Side-chain swaps in a minibinder against ribosomal protein uL6

The target was bacterial large ribosomal subunit protein uL6.

Target sequence: MSRIGRLPIEIPAGVDVKVDGSDITVKGPKGELALTVASPIEVKIEEGQVLVTRPDDERDSRALHGLTRTLINNNIIGVTQGYSKGLEVVGTGYRVAQKGSGLEFALGFSHPVSFDPPAGIAFKVEGPKITVEGIDKQLVGEVAANIRKIRPPEPYKGKGIRYEGEQVRRKAGKAGK

Starting minibinder: GSDDPNDPKVFRMYNRLQRYVQAYKKGEISKEELLEFREEYIEATKKNGFYQRIPERIFEQLQ

The two are predicted to dock like this:
């Protein structure tokens, strides 16, 4: 039995959680997110808490229960605190700039590379650093991963786009005494 | 061959499914577009039985 599945989810001040059948809407200071709860999982609101229940202890019910709890909790955090993921462009001649709502990169290709944000995502650029911001945790991570994939860090000099704080294991040349 | 509900690659596809479902409910995509993604989801999750079963449960609720 998952320990996450036993605990109610607290609803913070400023957050409104609405349950309409299988539709859960979470509204807070930063916006609104929704999800559709997969049967047989049920959700209800009691005394400022979100309770996620399952009808039995079958494997799928337990897994869906934990999954549903996780998604609701992520939505609550997203609409209150928001999510962000930092990236950094590394390498001589590699650059990033904000271009409208999107990004434009110089990464050693024969042409600049543009990246537009999907709905719900904003970019901030400060020098070589990019912050991906949004209220949807998984979308923020997915967009950050897609940006990194444009030119991932290479193993010799670490040139490319890396996550902020990412340790890139570098290969030292044998002749580099 | 995995039935692991915590497989991160497959969990990513479930979150994308949720985004498509919500877009459909808002009228931002057609039912046909949602069903096309459903087929992508099924193919991408074909080796994880838990995630294969989820679209049925959600689609039954969409009316």
């Amino acid at each position: 039995m998952s320990r996450i599945g036993r605990l109610p989810i607290e609803i913070p001040a400023g957050v409104d959680v609405k349950v309409d059948g299988s539709d859960i809407t979470v509204k807070g200071p930063k916006g609104e997110l929704a999800l559709t709860v997969a049967s047989p999982i049920e959700v209800k609101i009691e005394e400022g808490q979100v309770l996620v229940t399952r009808p039995d202890d079958e494997r799928d019910s337990r897994a869906l229960h934990g999954l549903t709890r996780t998604l609701i909790n992520n939505n609550i955090i997203g609409v209150t605190q928001g999510y962000s993921k930092g990236l950094e462009v590394v390498g001589t001649g590699y650059r990033v700039a904000q271009k409208g709502s999107g990004l434009e990169f110089a990464l050693g290709f024969s042409h600049p590379v543009s990246f537009d944000p999907p709905a719900g995502i904003a970019f901030k650029v400060e020098g070589p650093k990019i912050t991906v911001e949004g209220i949807d945790k998984q979308l923020v991570g997915e967009v950050a991963a897609n940006i990194r994939k444009i030119r991932p860090p290479e193993p010799y000099k670490g040139k490319g786009i890396r996550y902020e704080g990412e340790q890139v294991r570098r290969k030292a040349g044998k002749a580099g005494k | 061959g995995s039935d692991d509900p915590n497989d991160p690659k497959v969990f990513r596809m479930y979150n994308r499914l949720q985004r498509y479902v919500q877009a459909y409910k808002k009228g931002e995509i057609s039912k046909e577009e949602l069903l096309e993604f459903r087929e992508e989801y099924i193919e991408a999750t074909k080796k994880n039985g838990f995630y294969q079963r989820i679209p049925e449960r959600i689609f039954e609720q969409l009316q």

All structures were computer models, and every effect on binding was predicted from them rather than measured.

(1) The first candidate made two swaps in the binder, D3M+Q18R, and was predicted to diminish binding sharply. Loop residue D3 had formed a salt bridge and a hydrogen bond with target R59, while Q18 in helix 1 had rested against target L35 and hydrogen-bonded to the T36 backbone. The altered binder could not be placed reliably on the target, so its contacts were unknown, and neither swap could be blamed alone. The starting design was retained.

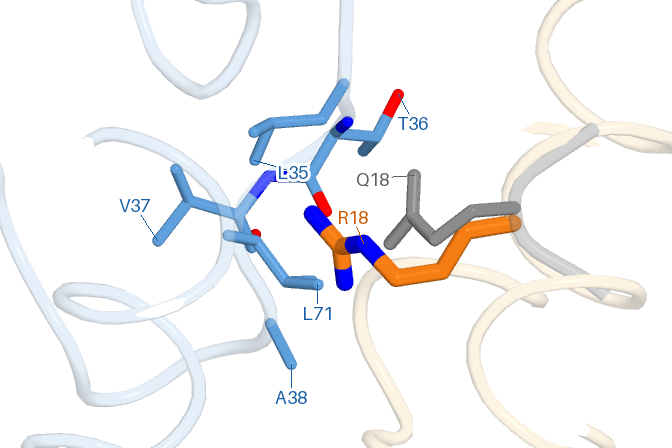
Q18R, overlaid on the earlier pose near target L35, T36 and V37, with the old side chain gray, the new one orange and target residues blue. These views use one predicted model apiece and draw its polar contacts as dashes; the text follows the consensus of the predictions, so the two can differ.

(2) With N15G in helix 1, the modelled interface improved. Asparagine had pressed against target Q138, which glycine only grazed. Binder F11 gained a backbone hydrogen bond to that glutamine, and binder R12 and Q61 reached target E142 and A38, respectively. Glycine usually destabilizes a helix, but removing the side chain may have let this one settle more snugly. The swap was carried forward.

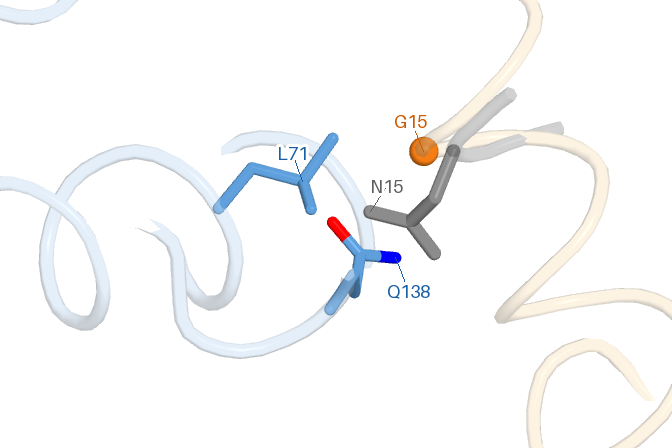
N15G beside target L71 and Q138.

(3) K47H+I54A was predicted to be neutral relative to the best design so far, and was not kept. Binder loop position 47 made no lasting target contact with either residue. In helix 3, I54 had leaned on target L64, whereas alanine only brushed L64 and A38. Binder R57 lost its salt bridge to target D60, among other losses, but new packing against target S39 and T36 may have compensated.

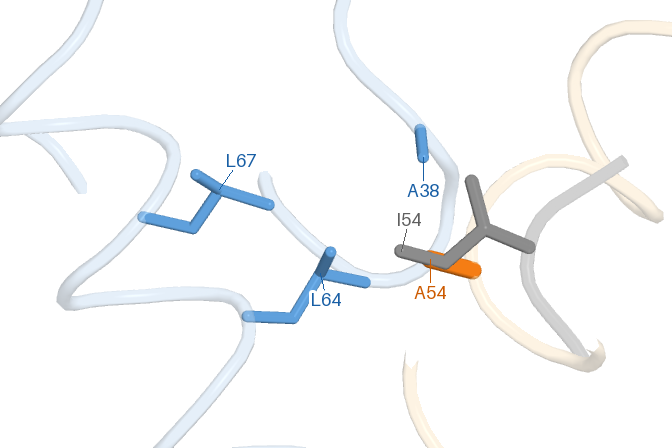
I54A near target A38, L64 and L67.

(4) Y14M, in helix 1, underperformed in silico and was dropped. Methionine lay against the same target leucines as tyrosine, L67 and L71, so the contact partners did not explain the difference. A broad, rigid ring may cover this hydrophobic patch better than a flexible chain.

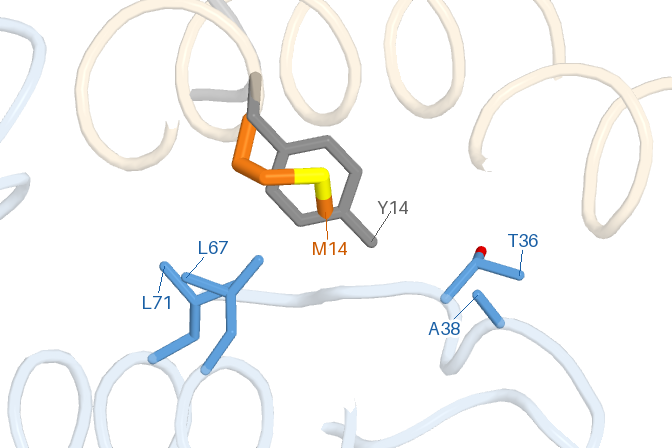
Y14M with target T36, A38, L67 and L71.

(5) The pair V21L+I54R was predicted to be harmful and was discarded. In helix 1, leucine lost the faint contact that V21 had made with target T36. Arginine at binder position 54 still met target L64, but binder F50 lost its packing against target A63 and L64, and the hydrogen bond from binder F11 to target Q138 disappeared. A charge beside that nonpolar surface may have been disruptive, although neither swap was tested alone.

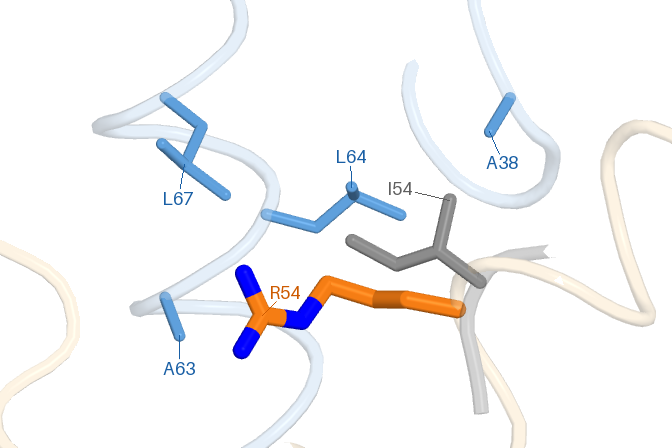
I54R among target A38, A63, L64 and L67.

(6) After K9A in helix 1, the modelled interface deteriorated, so lysine stayed. Neither side chain engaged the target steadily. Farther away, binder Q61 lost contacts with target A38 and S39, while binder R57 gained packing on the latter. These distant shifts offered no clear explanation.

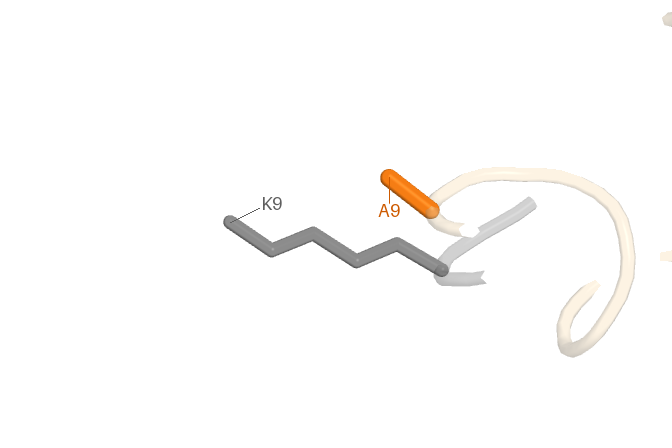
K9A, with no target residue near enough to draw.

(7) R19W, also in helix 1, was predicted to be deleterious and was set aside. Arginine had lain along target L139 and formed a salt bridge with E142. Tryptophan touched target Q138, L139 and E142 and hydrogen-bonded to D136, but could not supply a positive charge. Binder F11 also lost its hydrogen bond to target Q138. Broader packing apparently did not make up for the missing ion pair.

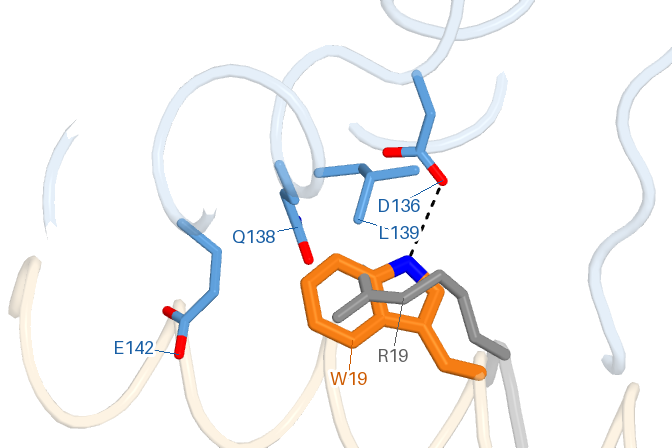
R19W facing target D136, Q138, L139 and E142.

(8) The next candidate, R19K, underperformed badly in silico and was rejected. Lysine formed a salt bridge with target D136, giving up arginine's contacts with target E142 and L139. Positive charge alone therefore seemed insufficient. Arginine's longer reach and flat, branched tip may be what allowed it to cover the leucine and pair with the glutamate at once.

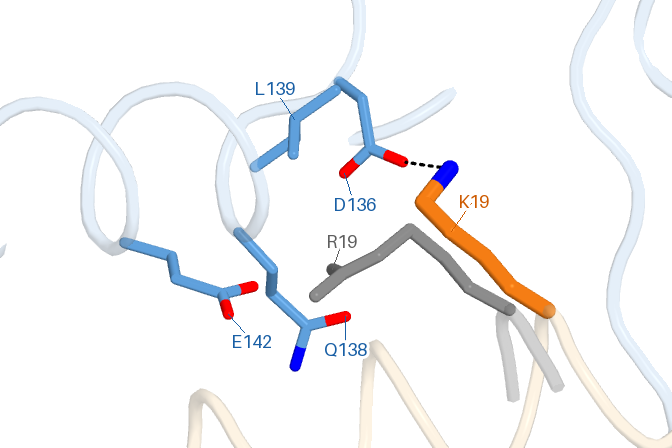
R19K alongside target D136, Q138, L139 and E142.

(9) V10A in helix 1 was predicted to boost binding. Neither valine nor alanine had a steady target partner, so the effect was presumably indirect. Alanine suits a helix better than valine, which branches close to the backbone. Binder R57 gained packing and backbone hydrogen bonds with target S39, while binder Q61 lost contacts with target A38 and S39. The best design so far now carried V10A+N15G.

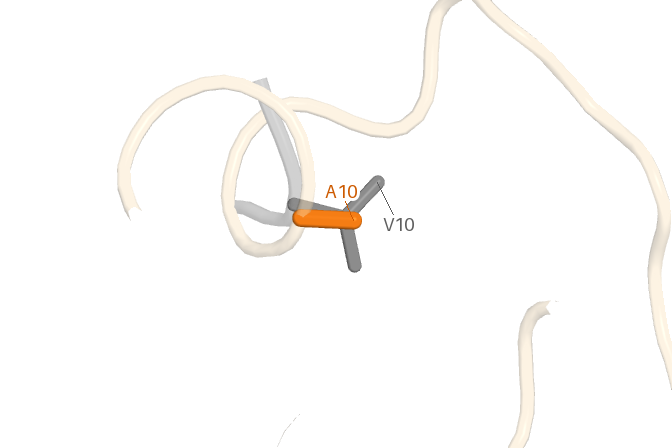
V10A, with no target residue within drawing distance.

(10) E60K in helix 3 was predicted to be harmless but offered no advantage, and was not adopted. Glutamate had made no persistent target contact, and lysine only skimmed target S39. Reversing the charge probably mattered little because the position lay at the rim of the interface.

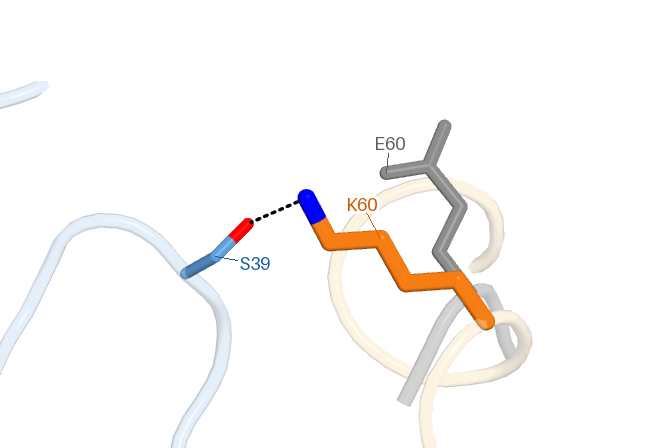
E60K next to target S39.

(11) E32A in helix 2 left the modelled interface about as good as before, and was not kept either. This binder position had no stable contact with the target before or after, which probably explained its tolerance.

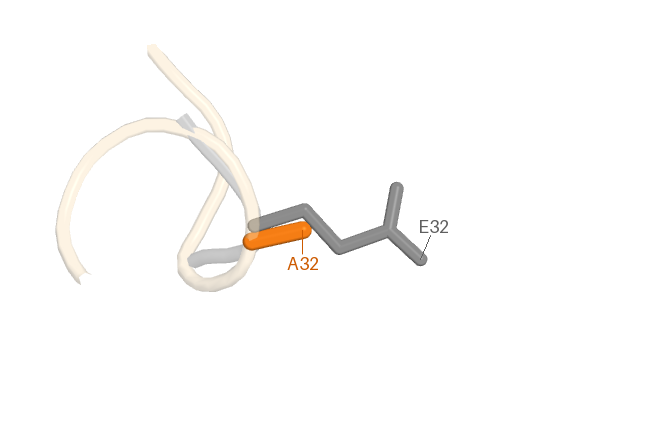
E32A, with no target residue close enough to show.

(12) R19Y was predicted to diminish binding, and arginine remained. In the best design so far, binder R19 bridged both target D136 and E142 while resting on L139, but tyrosine held none of these contacts. A new salt bridge from binder R12 to target E142 did not rescue the candidate, suggesting that this acidic patch was best served from position 19.

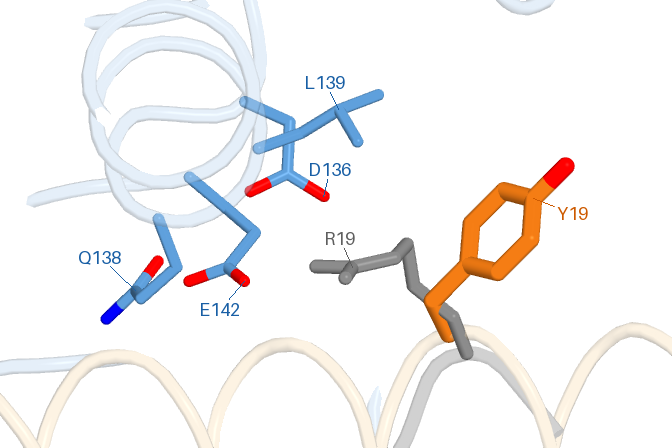
R19Y opposite target D136, Q138, L139 and E142.

(13) With Y51I in helix 3, the modelled interface deteriorated severely, and the swap was discarded. Tyrosine had reached target L67, whereas isoleucine found no steady partner. Binder F11 also lost its hold on target Q138 and picked up T70. The aromatic ring may have both covered the leucine and helped keep the binder's helices in position.

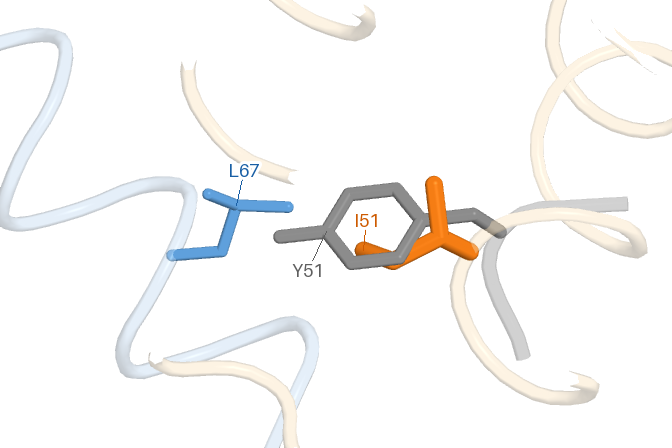
Y51I near target L67.

(14) R12T in helix 1 was predicted to be harmful and was not retained. Arginine had lain against target E142, while threonine only grazed Q138, and binder R57 lost some of its contacts with target S39. Those changes need not have been the cause, since threonine is a poor helix former and may have strained the binder itself.

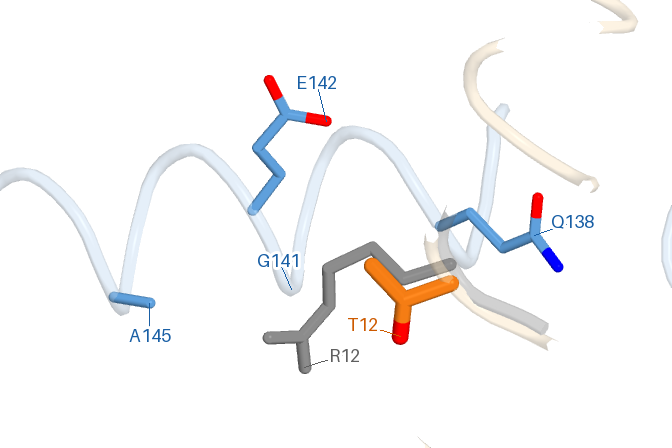
R12T with target Q138, G141, E142 and A145.

(15) F11I+R57Q underperformed in silico and was dropped. In helix 1, F11 had spanned target L67, L71 and Q138, but isoleucine met only T70. In helix 3, R57 had hydrogen-bonded to target S39 and paired with D60, whereas glutamine made only glancing contacts with S39, P40 and L64. The loss of the ring, the charge or both could have been responsible.

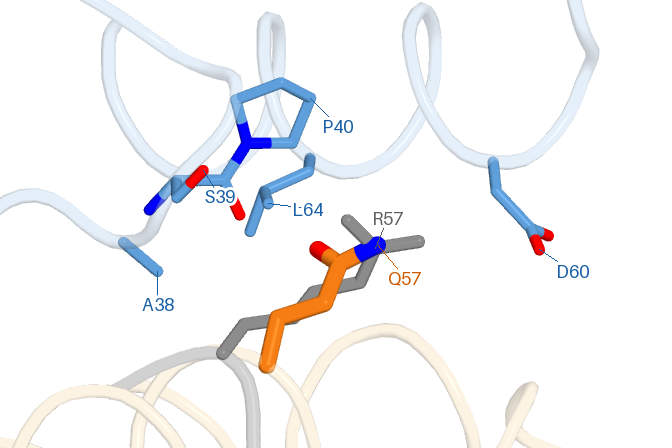
R57Q among target A38, S39, P40, D60 and L64.

(16) R12A+P55M was predicted to be beneficial, and both swaps were carried forward. Alanine gave up arginine's contact with target E142 and scarcely reached Q138, while binder position 55 in helix 3 still had no regular target partner. Binder Q61 gained contacts with target A38 and S39 as binder R57 lost some. Alanine favors helices more than the threonine tried earlier, and replacing proline may have made helix 3 more regular, but neither swap could be credited alone.

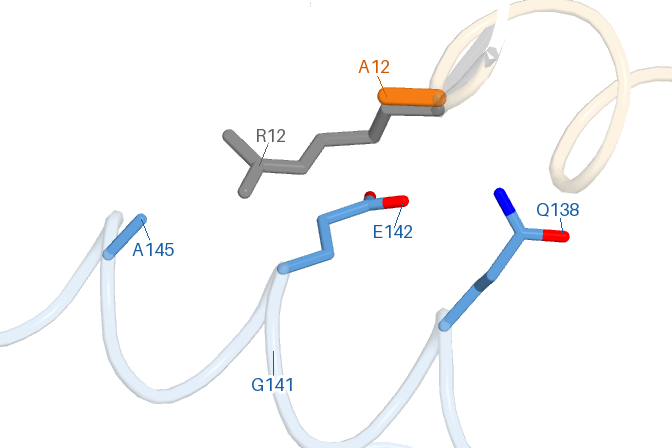
R12A beside target Q138, G141, E142 and A145.

(17) Q22G in helix 1 was predicted to be neutral and was left out. Glutamine had covered target A34 and L35 and hydrogen-bonded to T36, none of which glycine did. Binder Q61 also lost its hydrogen bond to target S22. New packing between binder Q18 and target T36 may have offset the losses, or these contacts may have contributed little.

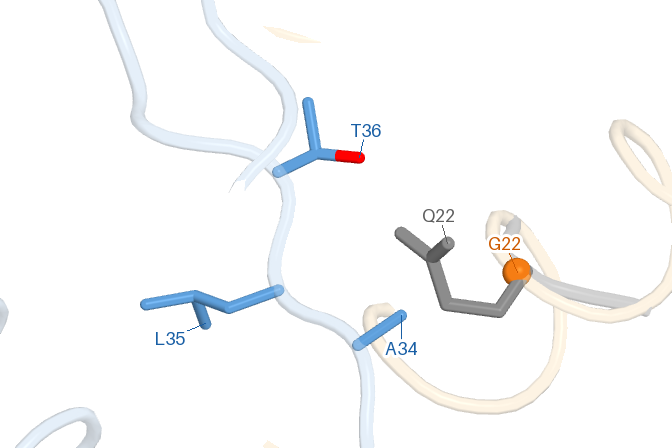
Q22G near target A34, L35 and T36.

The best design overall was candidate 16, carrying V10A+R12A+N15G+P55M. It far outperformed the starting design in silico, and its interface was modelled with confidence.

Final minibinder: GSDDPNDPKAFAMYGRLQRYVQAYKKGEISKEELLEFREEYIEATKKNGFYQRIMERIFEQLQ

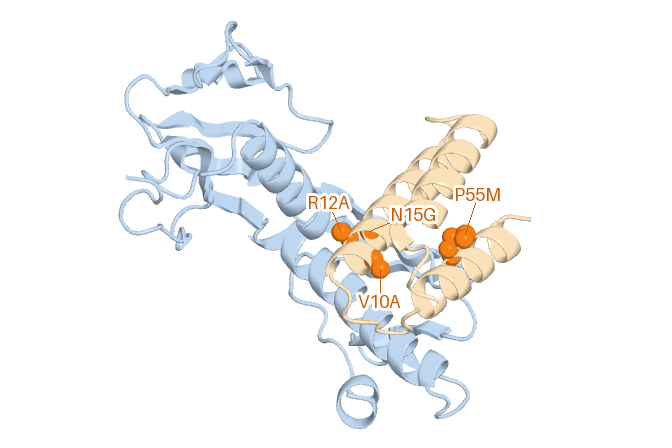
The final complex, with the target pale blue, the binder pale orange and side chains that differ from the start as orange spheres.

For this target, the predictions favor aromatic side chains over the hydrophobic patch formed by target L64, L67 and L71. Binder F11, Y14, F50 and Y51 covered that surface, and single swaps supported a ring at position 14 and especially at 51. They also favor arginine at binder position 19, where it paired with target D136 and E142 and lay against L139. Around these anchors, binder R16, K25, R53 and R57 met acidic target residues, and binder Q18 and Q61 hydrogen-bonded to the target backbone, although none of these was tested alone.

The predictions further favor small residues on helix 1: glycine at 15, alanine at 10 and, together with methionine at 55 in helix 3, alanine at 12. Binder positions 22, 32 and 60 tolerated the swaps tried. The changes to avoid, by these predictions, are trading the interface rings for aliphatic chains, replacing binder R19 even with lysine, placing threonine at 12, and trimming binder K9 to alanine merely because it lacks a target contact.